# Side-chain edits to a nanobody designed against acylphosphatase

The target was acylphosphatase, a small enzyme that hydrolyses acyl phosphates. The site addressed by the nanobody was a helical surface with adjoining loops. All structures and outcomes described here were computational predictions rather than measurements.

Target sequence: MERVTAVARGRVQGVGYRYYVSECAHATGIHGWVKNEPDGTVRIVAESSPAALDDFIRLAHARNDPVIRVDEITVEKGQATGEFHGFRVSW

Starting nanobody, numbered sequentially rather than by an antibody scheme: EVQLVESGGGLVQPGRSLTLSCAASGFTGRINVMGWYRQAPGKQRELVAAIVRRSIYYADSVKGRFTISRDNAKNSIYLQMNSLRPEDTALYYCAAYSMDYNNELYWGQGTQVTVSS

Backbone model:
């Protein structure tokens, strides 16, 4: 089990992206959270198996979405703590 | 009452194809995610393919061989499984998630796919 901290850049605030990320998390079995940052980016903290996290990040690019445009996701990997028991959208 | 009904499983020879179907009923509101999962004997259930809005996910082990599709009018999804291998043998589950309906993933009963000579 790993932890990923990811930052998404692009047209990702005010367009429903955090809820899309939550949908991706439920589809891939990811626990953690997502929130908007003051700099216009979206931060995601996620814990799961490495394979599930790779699939989750692939989905988080929101390809083919007519409104959300993700230009870049930067990812840092770390040790999972096991502290998360669901996935939540935060402010 | 929420129901997910899978069909299309069976016994097939390696290299052949099957199409799985799943119909969802009883959800109030939008179904946010629908997908296919599988569990082989002695293994954990794994995600095979899912549709999240217009985005499609496939597990690496099935990319290029399986195709998921959705008919929103019928709240149904399909899994076209080509070039089947013995390793694809599993109980295949349909699952659906709706944020507006209990905020949890709902499961069907499963349909068995067996790939054997």
């Amino acid at each position: 089990m790993e932890r990923v901290t990811a930052v998404a850049r692009g047209r990702v605030q005010g367009v429903g992206y955090r809820y899309y990320v939550s949908e991706c998390a439920h589809a891939t079995g990811i626990h953690g959270w997502v929130k908007n940052e003051p700099d216009g980016t979206v931060r995601i903290v996620a814990e799961s198996s490495p394979a599930a996290l790779d699939d989750f990040i692939r989905l988080a690019h929101a390809r083919n979405d007519p409104v959300i445009r993700v230009d870049e996701i930067t990812v840092e990997k770390g040790q999972a703590t096991g502290e998360f028991h669901g996935f939540r959208v935060s402010w | 009452e929420v129901q997910l009904v899978e069909s299309g499983g069976g016994l097939v020879q390696p290299g052949r194809s099957l199409t799985l179907s799943c119909a969802a009923s009883g959800f109030t509101g939008r179904i946010n995610v629908m997908g296919w999962y599988r569990q082989a004997p002695g293994k954990q259930r794994e995600l095979v393919a899912a549709i999240v809005r217009r985005s499609i996910y496939y597990a690496d082990s099935v990319k290029g061989r399986f195709t998921i599709s959705r008919d929103n009018a019928k709240n149904s999804i399909y899994l076209q499984m080509n070039s089947l291998r013995p390793e694809d043998t599993a109980l295949y589950y349909c699952a659906a998630y709706s944020m507006d309906y209990n905020n949890e993933l709902y499961w069907g009963q499963g349909t068995q796919v067996t790939v054997s000579s």

At the start, binder Asn32 and Val33 (CDR1) and Val52 and Arg53 (CDR2) surrounded target Glu23. In CDR3, binder Tyr97 and Met99 rested against target His26 and Tyr19, respectively. Each round edited the best binder so far, called the parent.

## 1. Ser55Asn

Relative to the starting design, Ser55Asn raised predicted affinity. In CDR2, binder Ser55 had hydrogen-bonded to target Tyr20 and the Arg63 backbone. Asparagine kept both bonds, added one to the target Asn64 backbone and packed against Ala62 and Asn64. Its longer amide side chain probably reached this target loop better. The edit was carried forward.

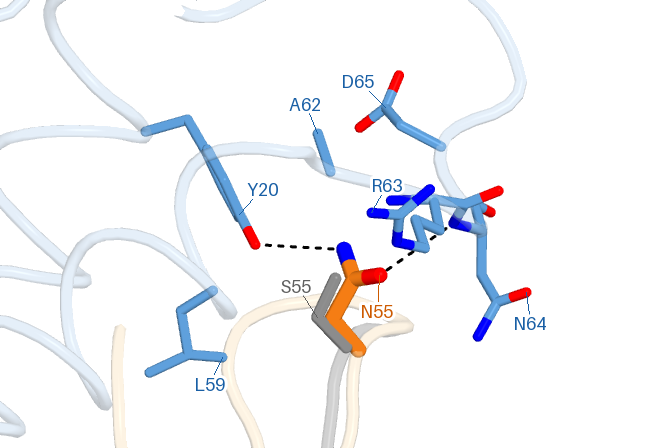
Ser55Asn near target Tyr20, Ala62, Arg63 and Asn64, with the old side chain gray, the new one orange and target residues blue. These views use one predicted model apiece and draw its polar contacts as dashes; the discussion ignores those that don't recur across predictions.

## 2. Arg54Gly + Tyr97Leu

When Arg54Gly + Tyr97Leu was tried, modelled binding dropped. In CDR2, glycine exchanged the arginine's contact with target Pro66 for a backbone hydrogen bond to Asn64. Binder Tyr97 had lain across target Glu23 and His26, whereas leucine reached only Glu23. Binder Asn55 also lost its bond to target Arg63. Neither edit could be blamed alone, and both were discarded.

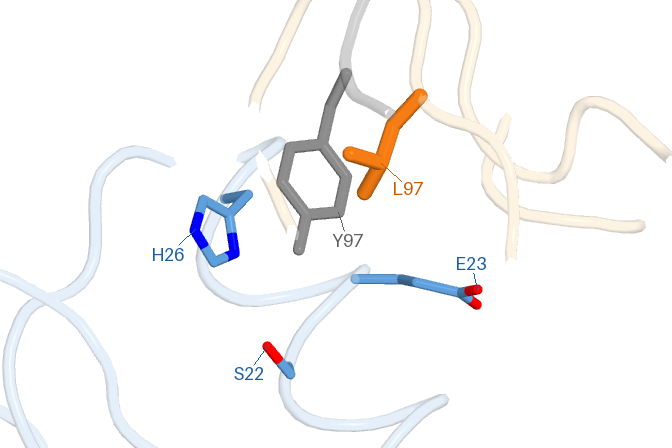
Tyr97Leu near target Ser22, Glu23 and His26.

## 3. Tyr97Gln

In the prediction, Tyr97Gln appeared to compromise binding. Glutamine hydrogen-bonded to target His26 but gave up Glu23, and binder Met99 lost contact with target Tyr19. The new polar bond apparently did not replace the ring's broad packing.

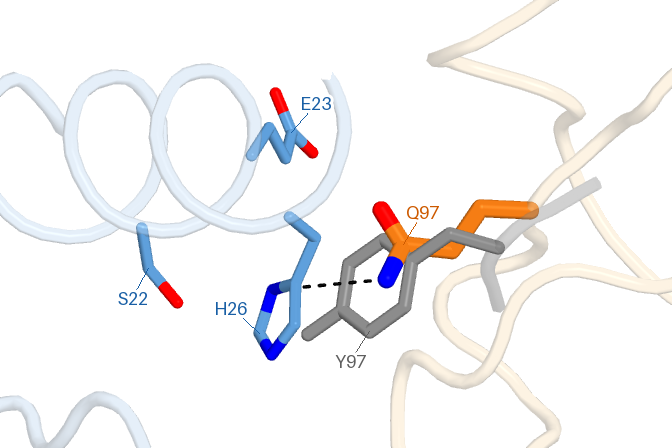
Tyr97Gln beside target Ser22, Glu23 and His26.

## 4. Val33Lys

After Val33Lys, computed affinity was much lower. Binder Val33 had nestled against target Glu23 and Ala27, and the variant yielded no reliable complex. Despite the nearby acid, a long, charged side chain probably did not fit this close approach to the helix.

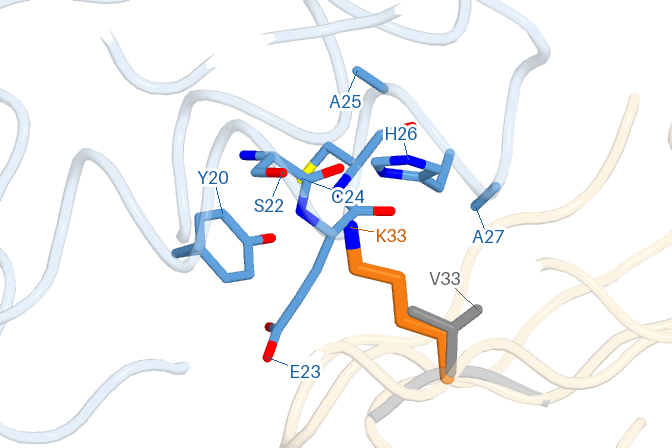
Val33Lys overlaid on the parent's pose, near target Glu23, Cys24 and Ala27.

## 5. Tyr97Pro

The Tyr97Pro variant was predicted to perform far worse than the parent. It could not be placed on the target with confidence. Proline removed the ring that had covered target Glu23 and His26, and may also have distorted the CDR3 backbone.

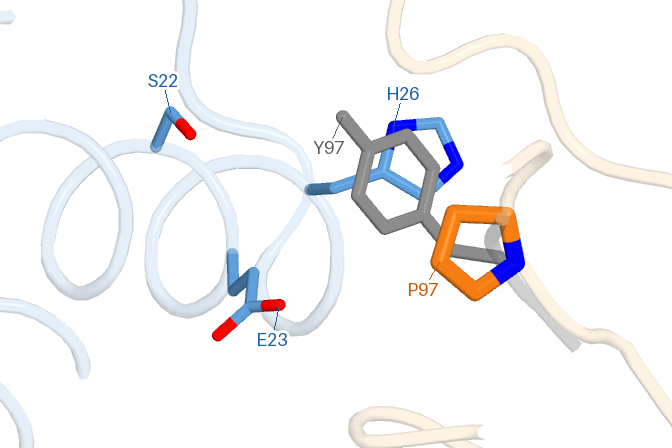
Tyr97Pro with target Ser22, Glu23 and His26.

## 6. Tyr97Asn + Asn103Asp

With the parent as baseline, Tyr97Asn + Asn103Asp sharply lowered predicted affinity. The pair removed the binder's ring from target Glu23 and His26 and put a charge on a CDR3 residue that had only grazed His26. No dependable pose emerged, and the two effects could not be separated.

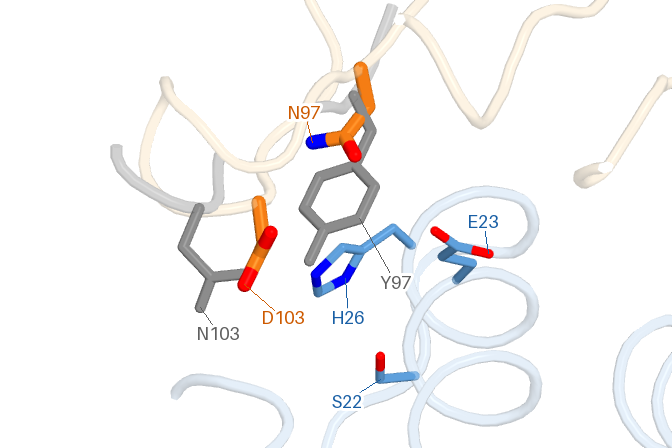
Tyr97Asn + Asn103Asp near target Ser22, Glu23 and His26.

## 7. Val33Asn

Val33Asn was tried, and modelled binding fell steeply. The variant's placement was uncertain. Asparagine is close to valine in size, which suggested that the spot against target Glu23 and Ala27 called for nonpolar character as well as a compact shape.

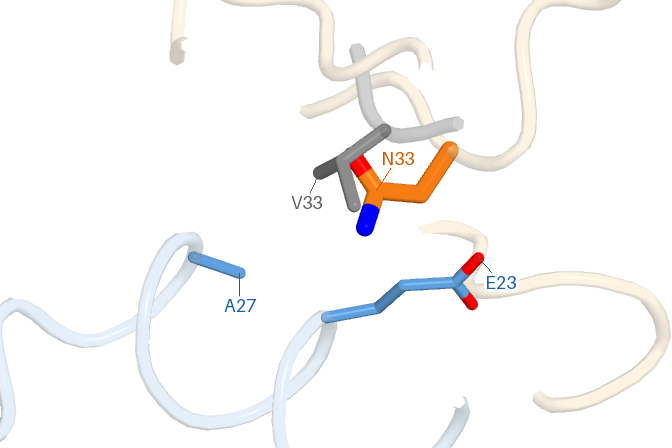
Val33Asn beside target Glu23 and Ala27.

## 8. Val33Ala

Val33Ala appeared to weaken predicted binding. Alanine only brushed target Glu23 and Ala27, although binder Tyr97 gained a hydrogen bond to target His26. The penalty was smaller than with lysine or asparagine, consistent with a residue that was suitably nonpolar but too short.

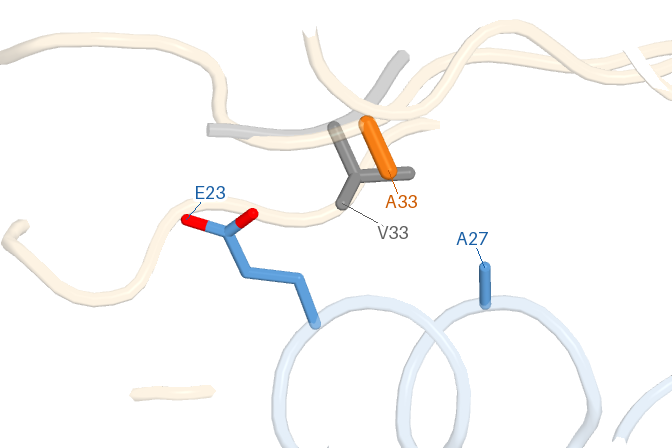
Val33Ala beside target Glu23 and Ala27.

## 9. Val52Tyr

After Val52Tyr, expected affinity was far lower. Binder Val52 had sat among target Tyr20, Glu23 and Leu59, and no credible binding arrangement was found for the variant. The space was probably too tight for an aromatic ring.

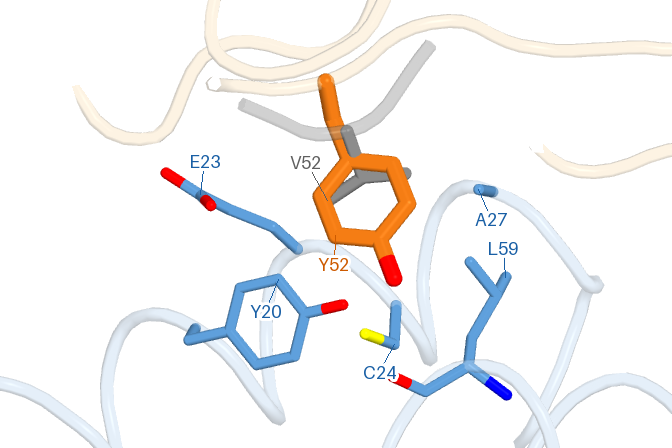
Val52Tyr overlaid on the parent's pose, among target Tyr20, Glu23, Cys24 and Leu59.

## 10. Asn32Ile

The Asn32Ile variant performed far worse than the parent in the prediction. Binder Asn32 had hydrogen-bonded to target Glu23, which an isoleucine side chain cannot do. A branched hydrocarbon may have been unwelcome beside the carboxylate, but the pose was too uncertain to show this.

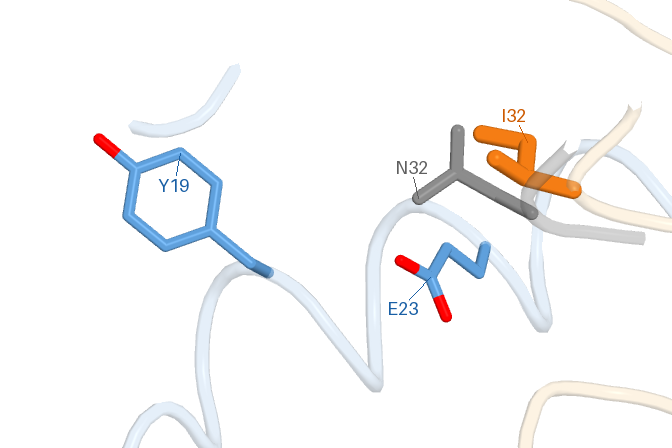
Asn32Ile near target Tyr19 and Glu23.

## 11. Arg54His + Tyr97Arg

Compared with the parent, Arg54His + Tyr97Arg greatly reduced predicted affinity. Binder Arg54 had touched target Pro66, and binder Tyr97 had spanned target Glu23 and His26. The variant gave no trustworthy complex. Loss of the tyrosine was a plausible cause, though neither edit was isolated.

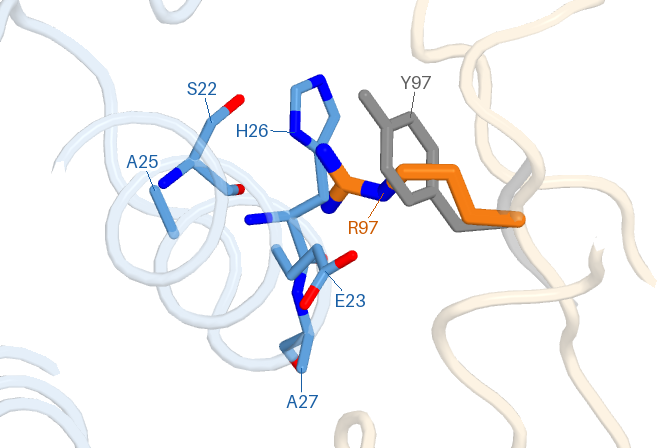
Tyr97Arg overlaid on the parent's pose, near target Glu23, His26 and Ala27.

## 12. Asn32Gly

With Asn32Gly, modelled binding held about steady. Glycine lost the hydrogen bond and most of the contact with target Glu23, but binder Arg30 formed a salt bridge to that residue, possibly compensating. Removing the side chain was thus tolerated where isoleucine had not been. The edit was not retained.

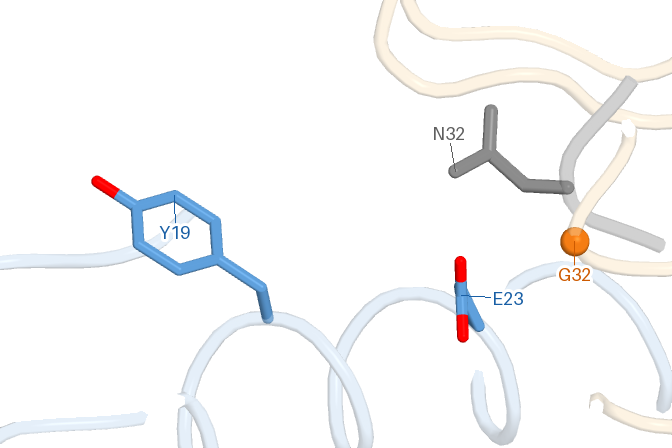
Asn32Gly near target Tyr19 and Glu23.

## 13. Arg53Thr

Arg53Thr appeared to compromise predicted binding severely. Binder Arg53 had lain against target Tyr20 and Glu23 and formed a salt bridge with the latter. Threonine offered only a hydrogen bond to Glu23, and binder Asn55 lost its bond to target Tyr20. Both the charge and the reach of arginine probably mattered.

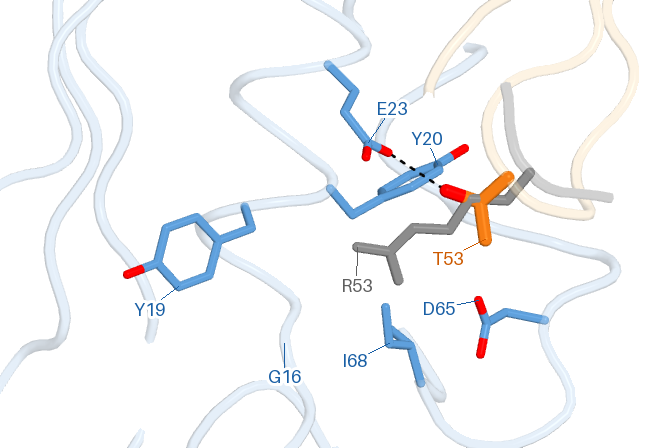
Arg53Thr with target Tyr19, Tyr20, Glu23 and Asp65.

## 14. Asn32Ser + Met99Arg

After Asn32Ser + Met99Arg, computed affinity was higher. Serine preserved the hydrogen bond and packing with target Glu23, while arginine leaned on target Tyr19 as methionine had. The backbone of binder Asn103 gained a hydrogen bond to target His26, perhaps reflecting a better-seated CDR3. Neither edit could be credited alone, and both joined Ser55Asn in the parent.

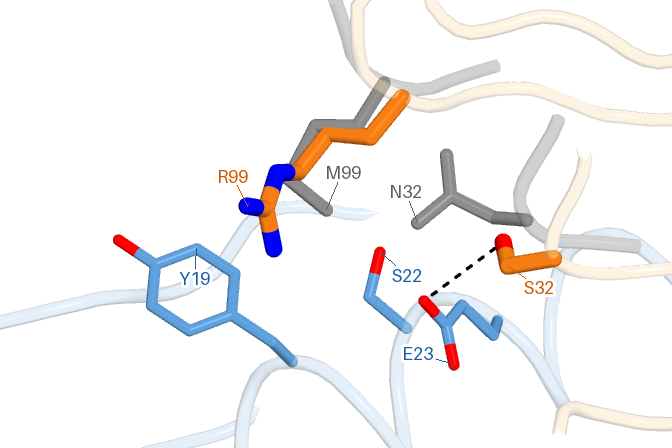
Asn32Ser + Met99Arg near target Tyr19, Ser22 and Glu23.

## 15. Tyr97Ile

The Tyr97Ile variant was predicted to perform far worse than the new parent. Isoleucine touched target His26 but not Glu23. Binder Val33 lost target Ala27, and binder Asn103 traded its hydrogen bond to target His26 for simple packing. The tyrosine therefore seemed to support neighbouring contacts as well as its own.

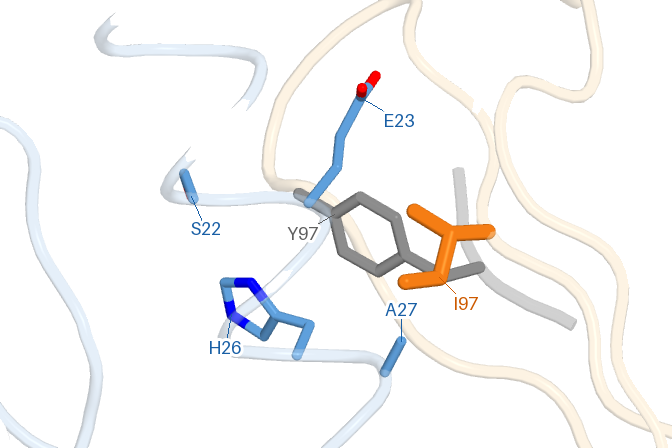
Tyr97Ile beside target Glu23, His26 and Ala27.

## 16. Tyr97Leu

Set against the parent, Tyr97Leu alone lowered predicted affinity. Leucine contacted both target Glu23 and His26, yet binder Val33 again parted from target Ala27. An aliphatic side chain apparently could not reproduce the fit of the flat ring, even when it reached the same partners.

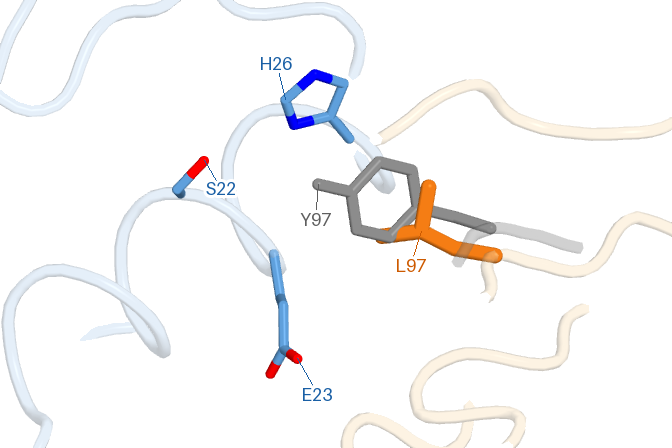
Tyr97Leu beside target Ser22, Glu23 and His26.

## 17. Tyr97Pro

Tyr97Pro was tried again on the current parent, and modelled binding dropped sharply. Proline retained only target His26, and the nanobody shifted. New contacts formed, including binder Leu47 with target Leu59, but binder Arg53 lost its packing against target Tyr20, and binder Asn55 its hydrogen bond to that residue.

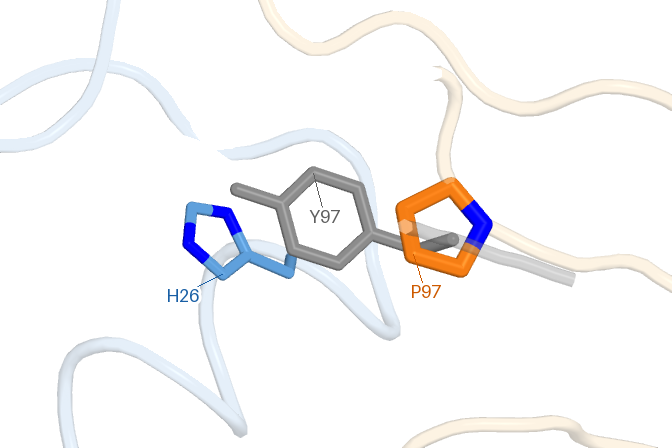
Tyr97Pro near target His26, with the parent overlaid on the variant's pose.

## 18. Arg54Tyr

In the prediction, Arg54Tyr appeared to be neutral. Binder Arg54 had only skimmed target Asn64 and Pro66 in this parent, whereas tyrosine rested against Asp65 and Pro66. Extra packing on this target loop seemed to add little, and arginine was kept.

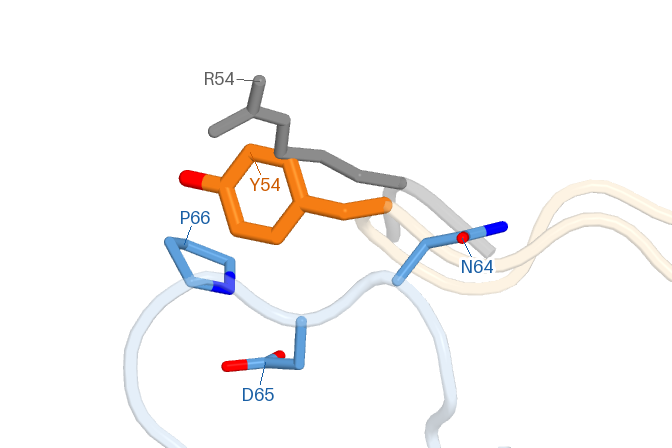
Arg54Tyr near target Asn64, Asp65 and Pro66.

## 19. Tyr57Ala

After Tyr57Ala, predicted affinity was higher. In CDR2, binder Tyr57 had hydrogen-bonded to target Asp55 and contacted Asp55, Arg58 and Leu59; alanine kept only Leu59. Binder Val52 now reached target Cys24. The binder's Arg54 backbone and Asn55 gained hydrogen bonds to target Asn64, although Asn55 lost packing against target Tyr20 and Asn64. Removing the bulky ring may have let CDR2 settle more favorably. The edit was kept.

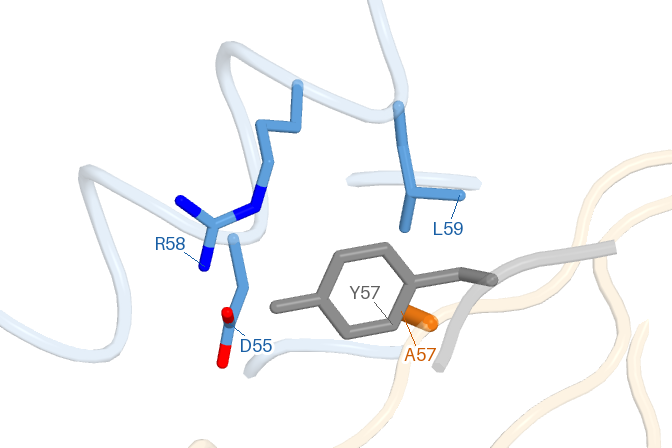
Tyr57Ala beside target Asp55, Arg58 and Leu59.

## The resulting design and the target's preferences

The best design carried Asn32Ser + Ser55Asn + Tyr57Ala + Met99Arg. It was predicted to bind far better than the starting nanobody, with a confidently modelled interface.

Final sequence: EVQLVESGGGLVQPGRSLTLSCAASGFTGRISVMGWYRQAPGKQRELVAAIVRRNIAYADSVKGRFTISRDNAKNSIYLQMNSLRPEDTALYYCAAYSRDYNNELYWGQGTQVTVSS

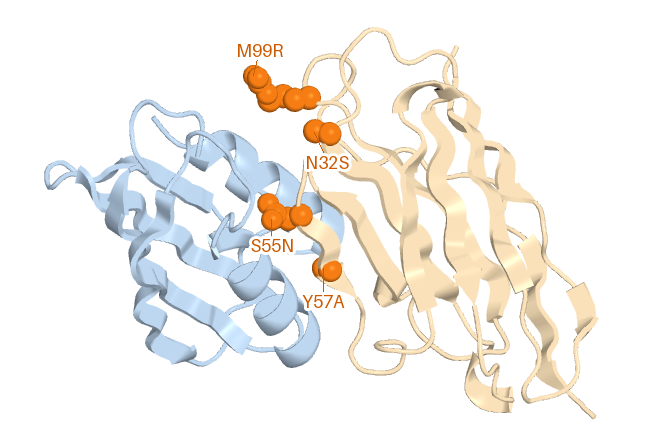
The final complex, with the target pale blue, the binder pale orange and side chains that differ from the start as orange spheres.

The predictions favored an interface centred on the target helix bearing Tyr20, Glu23, His26 and Ala27. On the binder, they called for compact, nonpolar valines at 33 and 52, arginine at 53 to pair with target Glu23, and tyrosine at 97 to span target Glu23 and His26. Asparagine at binder position 55 suited the target loop around Asn64, and a small alanine at 57 outperformed tyrosine beside target Leu59. Binder Ser32 and Arg99 were favored as a pair, while position 54 accepted either arginine or tyrosine.

The predictions disfavored polar, charged or undersized residues at binder position 33, a large ring at 52, a branched hydrophobe at 32 and a short, neutral side chain at 53. Every variant that replaced binder Tyr97 was predicted to bind less well.